Student: The target is a DUF4258 domain-containing protein from a Candidatus Bathyarchaeota archaeon: MKERGIGIEDLRRVFENPIFRFYDVSSRAEVTIGESILYDLKIFLVVIFRRKDDCLHIITIYPIRNVREEVERKVKSGRWIQI

The starting design is an antibody Fv: VH: DVQLQESGPSLVKPSQTLSLTCSVTGDSVSSGFWSWIRKFPGNRLEYMGYVDFGGSTYYNPSLKSRISITRDTSKNQYYLDLNSVTTEDTATYYCANLNLDYWGQGTLVTVSA VL: DIVLTQSPATLSVTPGNSVSLSCRASQSITYNLHWYQQKSHESPRLLIKAAFLLESGIPSRFSGSGSGTDFTLSINSVETEDFGMYFCQQSRQDPRTFGGGTKLEIK

The two are predicted to dock like this:
């Protein structure tokens, strides 16, 4: 996955202060959503990952502006199970 | 549509093990998260625990070593065992998925000598 | 454990009026708050998940709002079938916990 101006500090903040946590049925992975700043703008980061050997293996990271809309879409479709 | 139904005894004596079965239709027990919840007299709800898709469990610390949640994927069922019951375990027991959008009808279990 | 405090304990309302039910968490749970209705002799029924998502099949007169520690369930123009118990539940951390409930009754 290519970095989109997102650094390790952005990921750390998301994992330390998650807004939402889900299980993604399609990728069999965990999803964490948290606040971040990209180019001085407040955004939300969606991080899809798996846990292996006390490490987090990132599968996908993408920014979103409207967290309510994204969560509604993924939960209503059954793709994300809130954990 | 997903449906859950509890079955088991309605009366259990103190010190015995309360054992309940949840039968699931419309979804596979092996692909979801499955919970047990109980409602005490007086409308207090307690989340007892769950079993995940890989068979790992979470138990409420208030129940500690007394609780066991297991499953049988071939029968599409999962189970609650609660050891060493007392009259304080009298409650209506519900099976449900993790996020509680599907609930069984509930079964009242009375613990009495 | 995260404690959820629901208020009021009982709310009497005339059908047609609107009400708001409160749930307050002992620490931030962000949006991880869910609302259930339970009528006598029935299983709980999910109304709102993730503080604001209306569950499929639930009438649009129900809505949820709030984040962090203060949450509200609103019922616009209460109907006679809406009377019963309402519970909030948090999924931010284990053990998942429930509020003590609000009884909505006819006045």
């Amino acid at each position: 996955m290519k970095e989109r101006g997102i650094g390790i500090e952005d990921l750390r903040r998301v994992f330390e202060n998650p807004i939402f946590r889900f299980y993604d049925v399609s990728s069999r992975a965990e999803v964490t959503i948290g606040e971040s700043i990209l180019y001085d703008l407040k955004i939300f980061l969606v991080v899809i990952f798996r846990r292996k050997d006390d490490c987090l293996h990132i599968i996908t990271i993408y920014p979103i502006r409207n967290v309510r809309e994204e969560v509604e879409r993924k939960v209503k479709s059954g793709r994300w199970i809130q954990i | 549509d997903v449906q859950l139904q509890e079955s088991g005894p309605s009366l259990v004596k103190p010190s015995q093990t309360l054992s309940l079965t949840c039968s699931v239709t419309g979804d596979s027990v092996s692909s979801g998260f499955w919970s047990w919840i109980r409602k005490f007299p007086g409308n207090r709800l307690e989340y007892m625990g769950y079993v995940d898709f890989g068979g790992s469990t979470y138990y409420n610390p208030s129940l500690k070593s007394r609780i066991s949640i297991t499953r049988d994927t071939s029968k599409n069922q999962y189970y609650l065992d609660l050891n060493s019951v007392t009259t304080e375990d009298t409650a209506t027991y519900y099976c449900a998925n993790l996020n509680l959008d599907y609930w069984g009808q509930g079964t009242l279990v009375t613990v009495s000598a | 454990d995260i404690v959820l405090t629901q208020s009021p304990a009982t709310l009497s309302v005339t059908p047609g009026n609107s009400v708001s039910l409160s749930c307050r968490a002992s620490q931030s749970i962000t949006y991880n708050l869910h609302w259930y209705q339970q009528k006598s002799h029935e299983s709980p029924r999910l109304l709102i998940k993730a503080a604001f998502l209306l569950e499929s099949g639930i009438p649009s007169r129900f809505s949820g709002s709030g984040s962090g520690t203060d949450f509200t369930l609103s019922i616009n123009s209460v109907e006679t079938e809406d009377f019963g118990m309402y519970f909030c539940q948090q999924s931010r951390q284990d053990p998942r916990t429930f509020g003590g409930g609000t009884k909505l009754e006819i006045k």

How does it sit?

Tutor: The light chain covers a target strand around Ile19 and Phe20 and a helix running through Arg68, Glu72 and Val75. The heavy chain meets Tyr23 and the final residues, Gln82 and Ile83. H: and L: mark the binder's heavy and light chains, each numbered sequentially, and target residues have no prefix. All structures and binding effects here come from prediction, not from laboratory measurement.

Student: What does L:L53I do in CDR-L2?

Tutor: It makes a better predicted binder and becomes the template, the best design so far, on which the next edit is made. Leucine rests on Glu72 and Val75, while isoleucine also reaches Val71 and Lys76. Branching nearer the backbone seems to fit this helix face more fully.

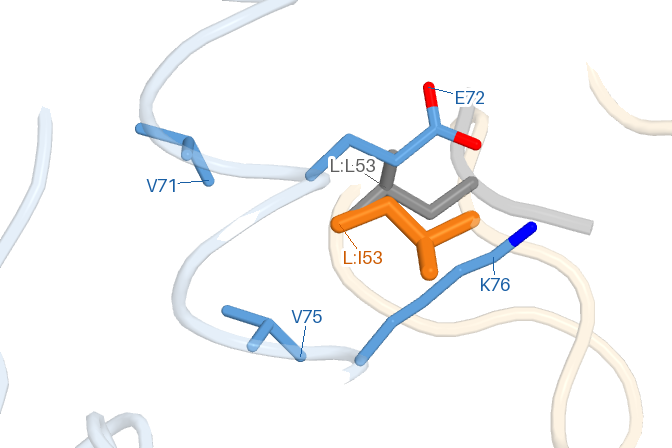
L:L53I beside Val71, Glu72, Val75 and Lys76, with the old side chain gray, the new one orange and target residues blue. Throughout, dashed lines are the polar contacts of just the one model drawn; only those that persist from model to model count as bonds in the text.

Student: And L:R96K, in CDR-L3?

Tutor: Predicted binding is far better, so the template takes it. The arginine sits near the like charge of Arg21. Lysine, though still positive, hydrogen-bonds to Gln82 and the Ile83 backbone instead. Elsewhere, L:Asn32 trades its bond to Gln82 for one to the Arg21 backbone, H:Asn99 adds a backbone bond to Gln82, and H:Phe53 meets Arg28. Less repulsion and better polar pairing probably both help.

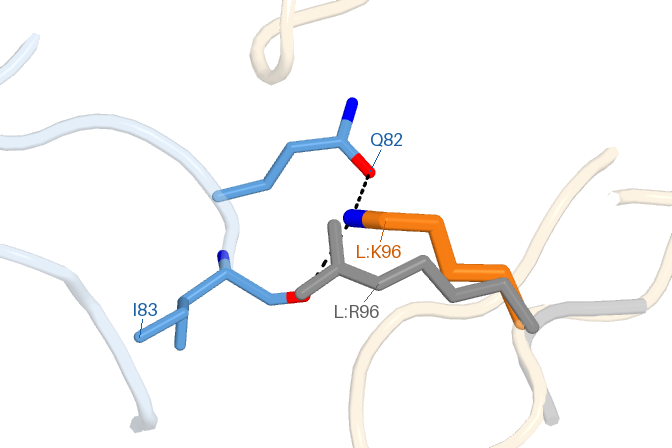
L:R96K with Gln82 and Ile83, the old binder laid onto the new pose.

Student: What about L:T30G in CDR-L1?

Tutor: This is a better predicted binder, and the edit stays. Threonine lies against Ile19 and bonds to its backbone, whereas glycine hardly grazes Pro18 and Ile19. However, L:Tyr31 now forms a backbone-to-backbone hydrogen bond with Ile19, and L:Arg92 bonds to the Glu16 backbone. Removing the side chain may let the loop settle against the strand.

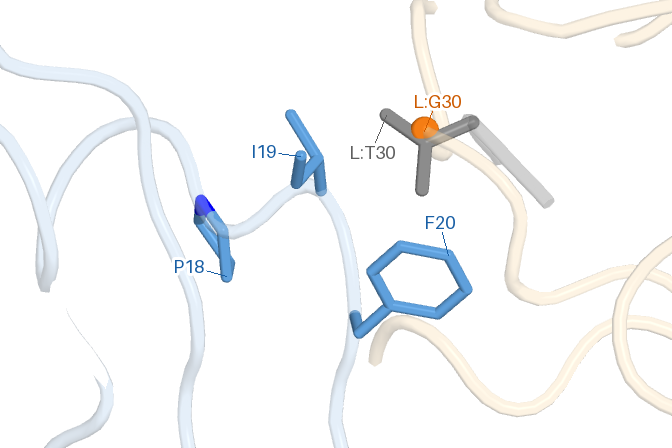
L:T30G near Pro18, Ile19 and Phe20.

Student: How does L:F52Y fare in CDR-L2?

Tutor: The prediction is about level, so the template keeps phenylalanine. Either ring lies against Phe20 and Arg68. Tyrosine adds a hydrogen bond to the Arg68 backbone, while L:Arg92 loses its bond to Glu16. The shared ring seems to matter more than the hydroxyl.

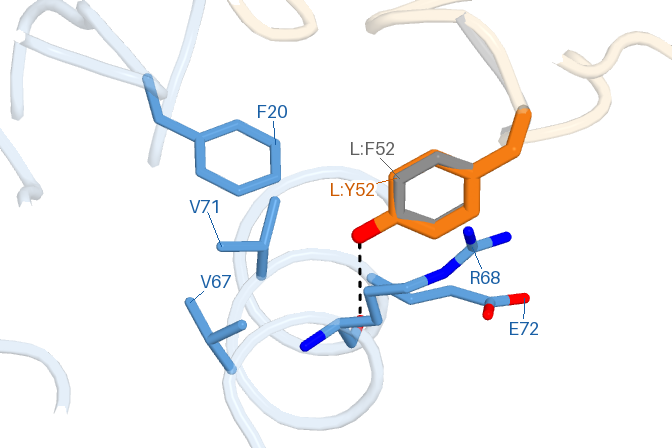
L:F52Y among Phe20, Arg68, Val71 and Glu72.

Student: And the reverse swap in CDR-L1, L:Y31F?

Tutor: Predicted binding hardly moves, and tyrosine stays. Phenylalanine preserves the backbone bond with Ile19 and the contact with Phe20, and adds packing on Ile19 and Arg68. The bond from L:Arg92 to Glu16 again drops out. The hydroxyl appears dispensable.

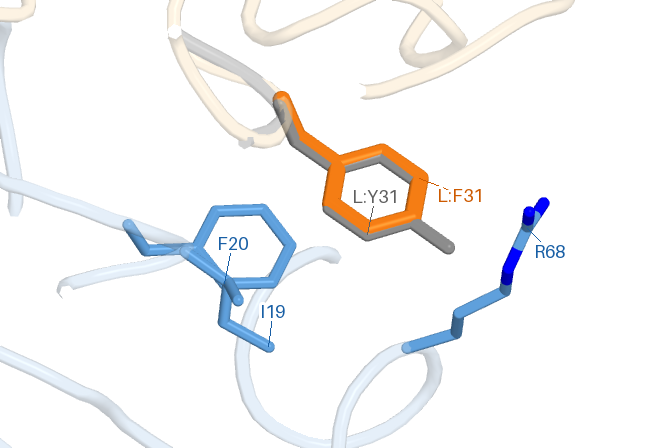
L:Y31F with Ile19, Phe20 and Arg68.

Student: What happens with H:L98I/L:R92L, in the two CDR3 loops?

Tutor: The pair gives a better predicted binder, and both enter the template. H:Ile98 holds Ile83 but gives up leucine's contact with Ile81, and H:Phe33 gains contact with Ile83. L:Leu92 still rests on Pro18 but lacks arginine's bond to Glu16. Its backbone bonds to Arg21, which the L:Ser91 backbone no longer does. Shedding a positive charge near Arg21 could help, but neither edit is tested alone, so the credit cannot be assigned.

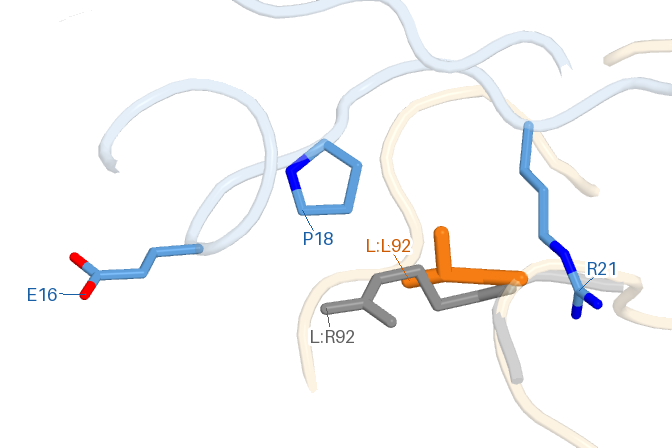
L:R92L, one edit of the pair, with Glu16, Pro18 and Arg21.

Student: Back in CDR-L1, what does L:G30S do?

Tutor: It yields a far poorer predicted binder, so glycine remains. Like the original threonine, serine touches Ile19 and bonds to its backbone. The L:Tyr31 backbone bond disappears, as do the L:Asn32 bond to Arg21 and the H:Phe53 contact with Arg28. New packing by L:Phe52 on Glu72 and L:Leu92 on Phe20 does not compensate. Both hydroxyl side chains seem to compete with the loop's own backbone for Ile19.

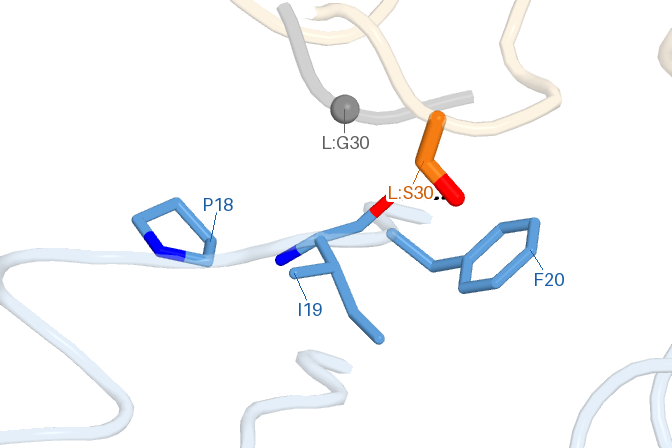
L:G30S beside Pro18, Ile19 and Phe20.

Student: What about H:L100F in CDR-H3?

Tutor: It is neither a better nor a poorer predicted binder, and the template is unchanged. Leucine and phenylalanine both only brush Gln82, so the ring finds nothing new to hold.

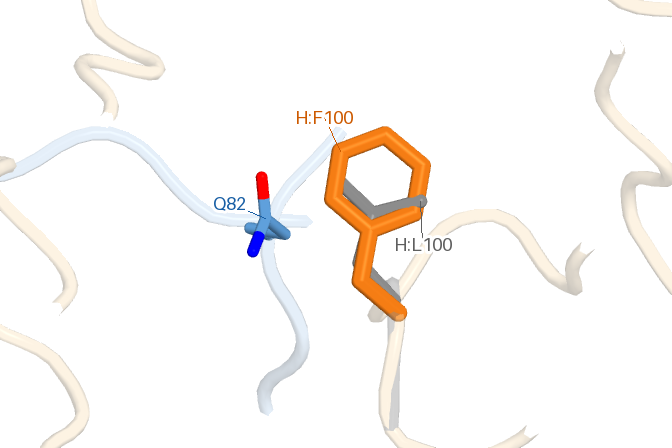
H:L100F near Gln82.

Student: And reversing a charge in CDR-L3 with L:D94K?

Tutor: The predicted result is much the same, so aspartate stays. Its salt bridge with Arg21 is lost, and lysine only skims Ile83. L:Leu92 gains packing on Arg21, L:Ala50 leaves Phe22, and L:Lys96 rests against Ile83 instead of bonding to its backbone. The salt bridge apparently contributes little overall.

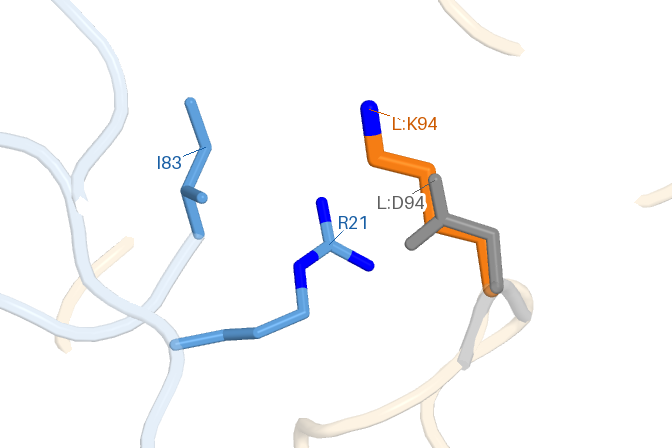
L:D94K with Arg21 and Ile83.

Student: How does L:S91T do in the same loop?

Tutor: This step produces a poorer predicted binder and is dropped. Serine sits snugly against Gln82, while threonine makes only glancing contact with Arg21, Gln82 and Ile83. L:Lys96 gains packing on Ile83, but it loses its hydrogen bond to Gln82, as do L:Tyr36 and L:Gln89. The extra methyl probably disturbs the polar pocket holding that glutamine.

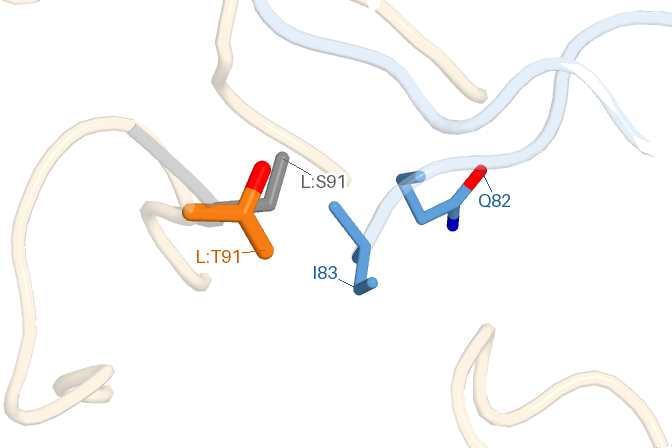
L:S91T beside Gln82 and Ile83.

Student: What of the framework edit L:K49R?

Tutor: Predicted binding is comparable, and lysine is retained. Both residues lie against Val75, presumably through their hydrocarbon stems, so the charged tip may matter little. L:Ala50 again leaves Phe22, and L:Lys96 swaps its Ile83 bond for packing.

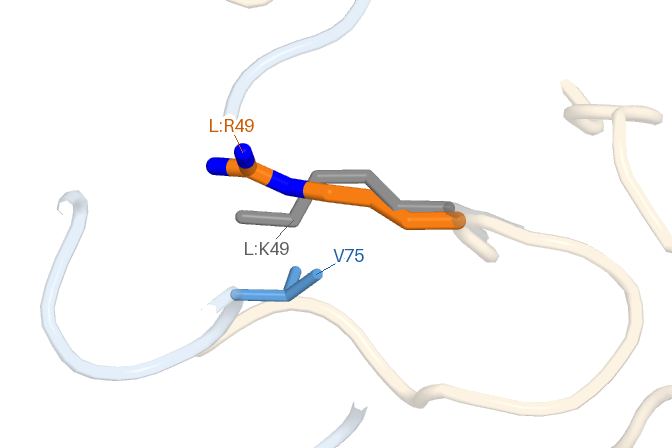
L:K49R against Val75.

Student: What does a larger ring do, with L:Y31W?

Tutor: It makes an equivalent predicted binder, leaving the template as it is. Tryptophan keeps tyrosine's backbone bond with Ile19 and its contact with Phe20. It also packs against Ile19, to no evident benefit.

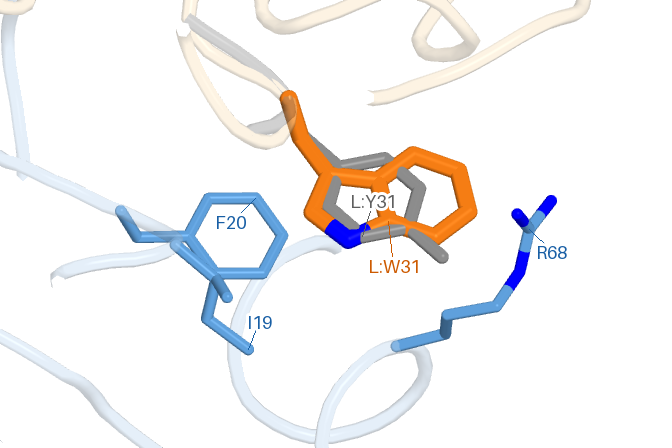
L:Y31W with Ile19, Phe20 and Arg68.

Student: And L:Y31R?

Tutor: That is a far poorer predicted binder, so tyrosine stays. The Ile19 backbone bond and Phe20 contact survive, but arginine brings positive charge close to Arg68. L:Ala50 leaves Phe22, though that also happens in neutral steps. Since the aromatic residues all fare alike here, repulsion is the likely cause, perhaps along with losing the ring.

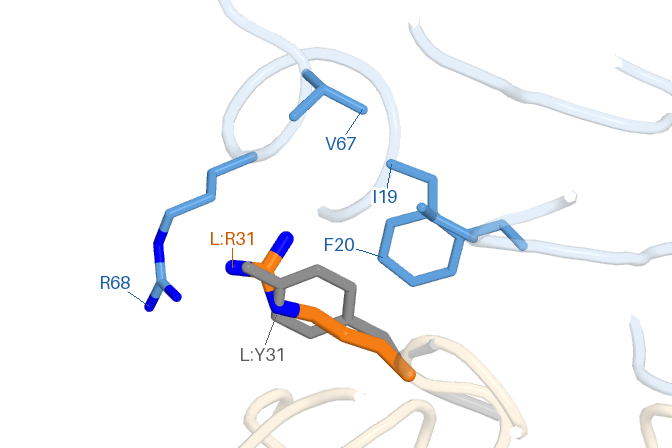
L:Y31R near Ile19, Phe20, Val67 and Arg68.

Student: What comes of L:D94Y?

Tutor: There is no real change in predicted binding, and it is not adopted. Tyrosine gives up the Arg21 salt bridge to lie against Ile83 and bond to its backbone. L:Lys96 loses its own bond there and packs instead, so this looks like an even exchange.

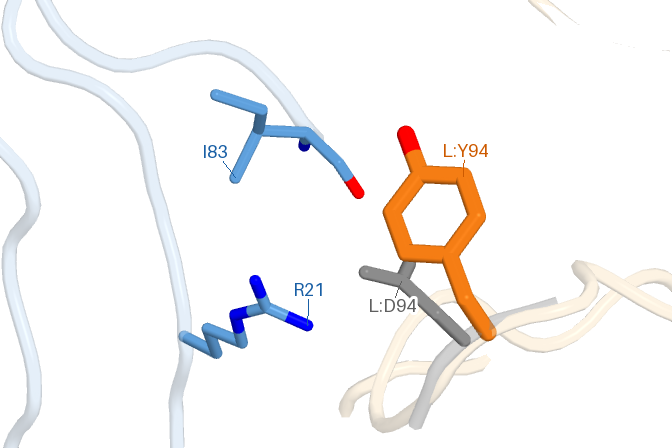
L:D94Y with Arg21 and Ile83.

Student: And its neighbor in CDR-L3, L:Q93W?

Tutor: The prediction stays about even, so glutamine remains. It scarcely reaches Arg21, while tryptophan rests on Pro18. That gain may be offset by losing the L:Ala50 contact with Phe22 and the L:Lys96 bond to Ile83.

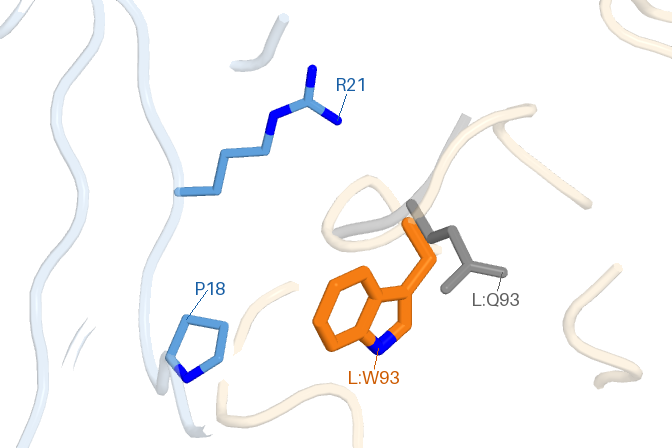
L:Q93W near Pro18 and Arg21.

Student: Which design is best overall?

Tutor: The template carrying H:L98I/L:T30G/L:L53I/L:R92L/L:R96K. It is a far better predicted binder than the start, and its interface is modelled with confidence: VH: DVQLQESGPSLVKPSQTLSLTCSVTGDSVSSGFWSWIRKFPGNRLEYMGYVDFGGSTYYNPSLKSRISITRDTSKNQYYLDLNSVTTEDTATYYCANINLDYWGQGTLVTVSA VL: DIVLTQSPATLSVTPGNSVSLSCRASQSIGYNLHWYQQKSHESPRLLIKAAFILESGIPSRFSGSGSGTDFTLSINSVETEDFGMYFCQQSLQDPKTFGGGTKLEIK

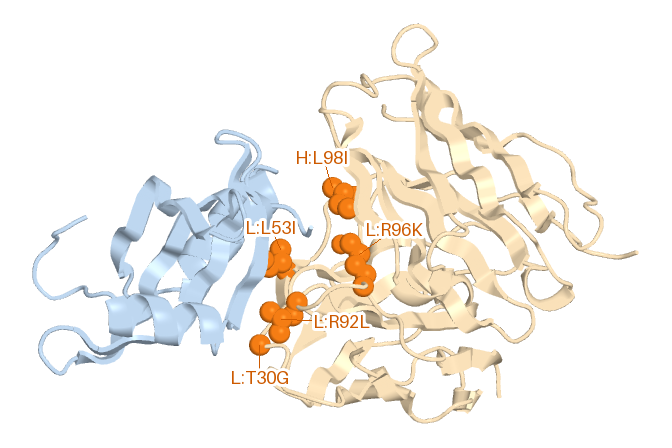
The whole final complex, target pale blue and binder pale orange, with side chains that differ from the start as orange spheres.

Student: So what does this target want from a binder?

Tutor: The predictions favor a polar pocket for Gln82, lined by L:Tyr36, L:Gln89 and L:Lys96, with a small serine at L:91. Along the strand, they favor glycine at L:30, which appears to let L:Tyr31 and L:Asn32 bond to the Ile19 and Arg21 backbone. Aromatic rings at L:31 and L:52 cover Phe20, and isoleucine at L:53 fits the helix from Val71 to Lys76. H:Phe33 and H:Ile98 give Ile83 hydrophobic partners, and L:Leu92 does the same for Pro18. Positions L:49, L:93, L:94 and H:100 tolerate the changes tried. The predictions argue against serine or threonine at L:30, threonine at L:91, and arginine at L:31 or L:96, where it approaches the target's own Arg68 or Arg21.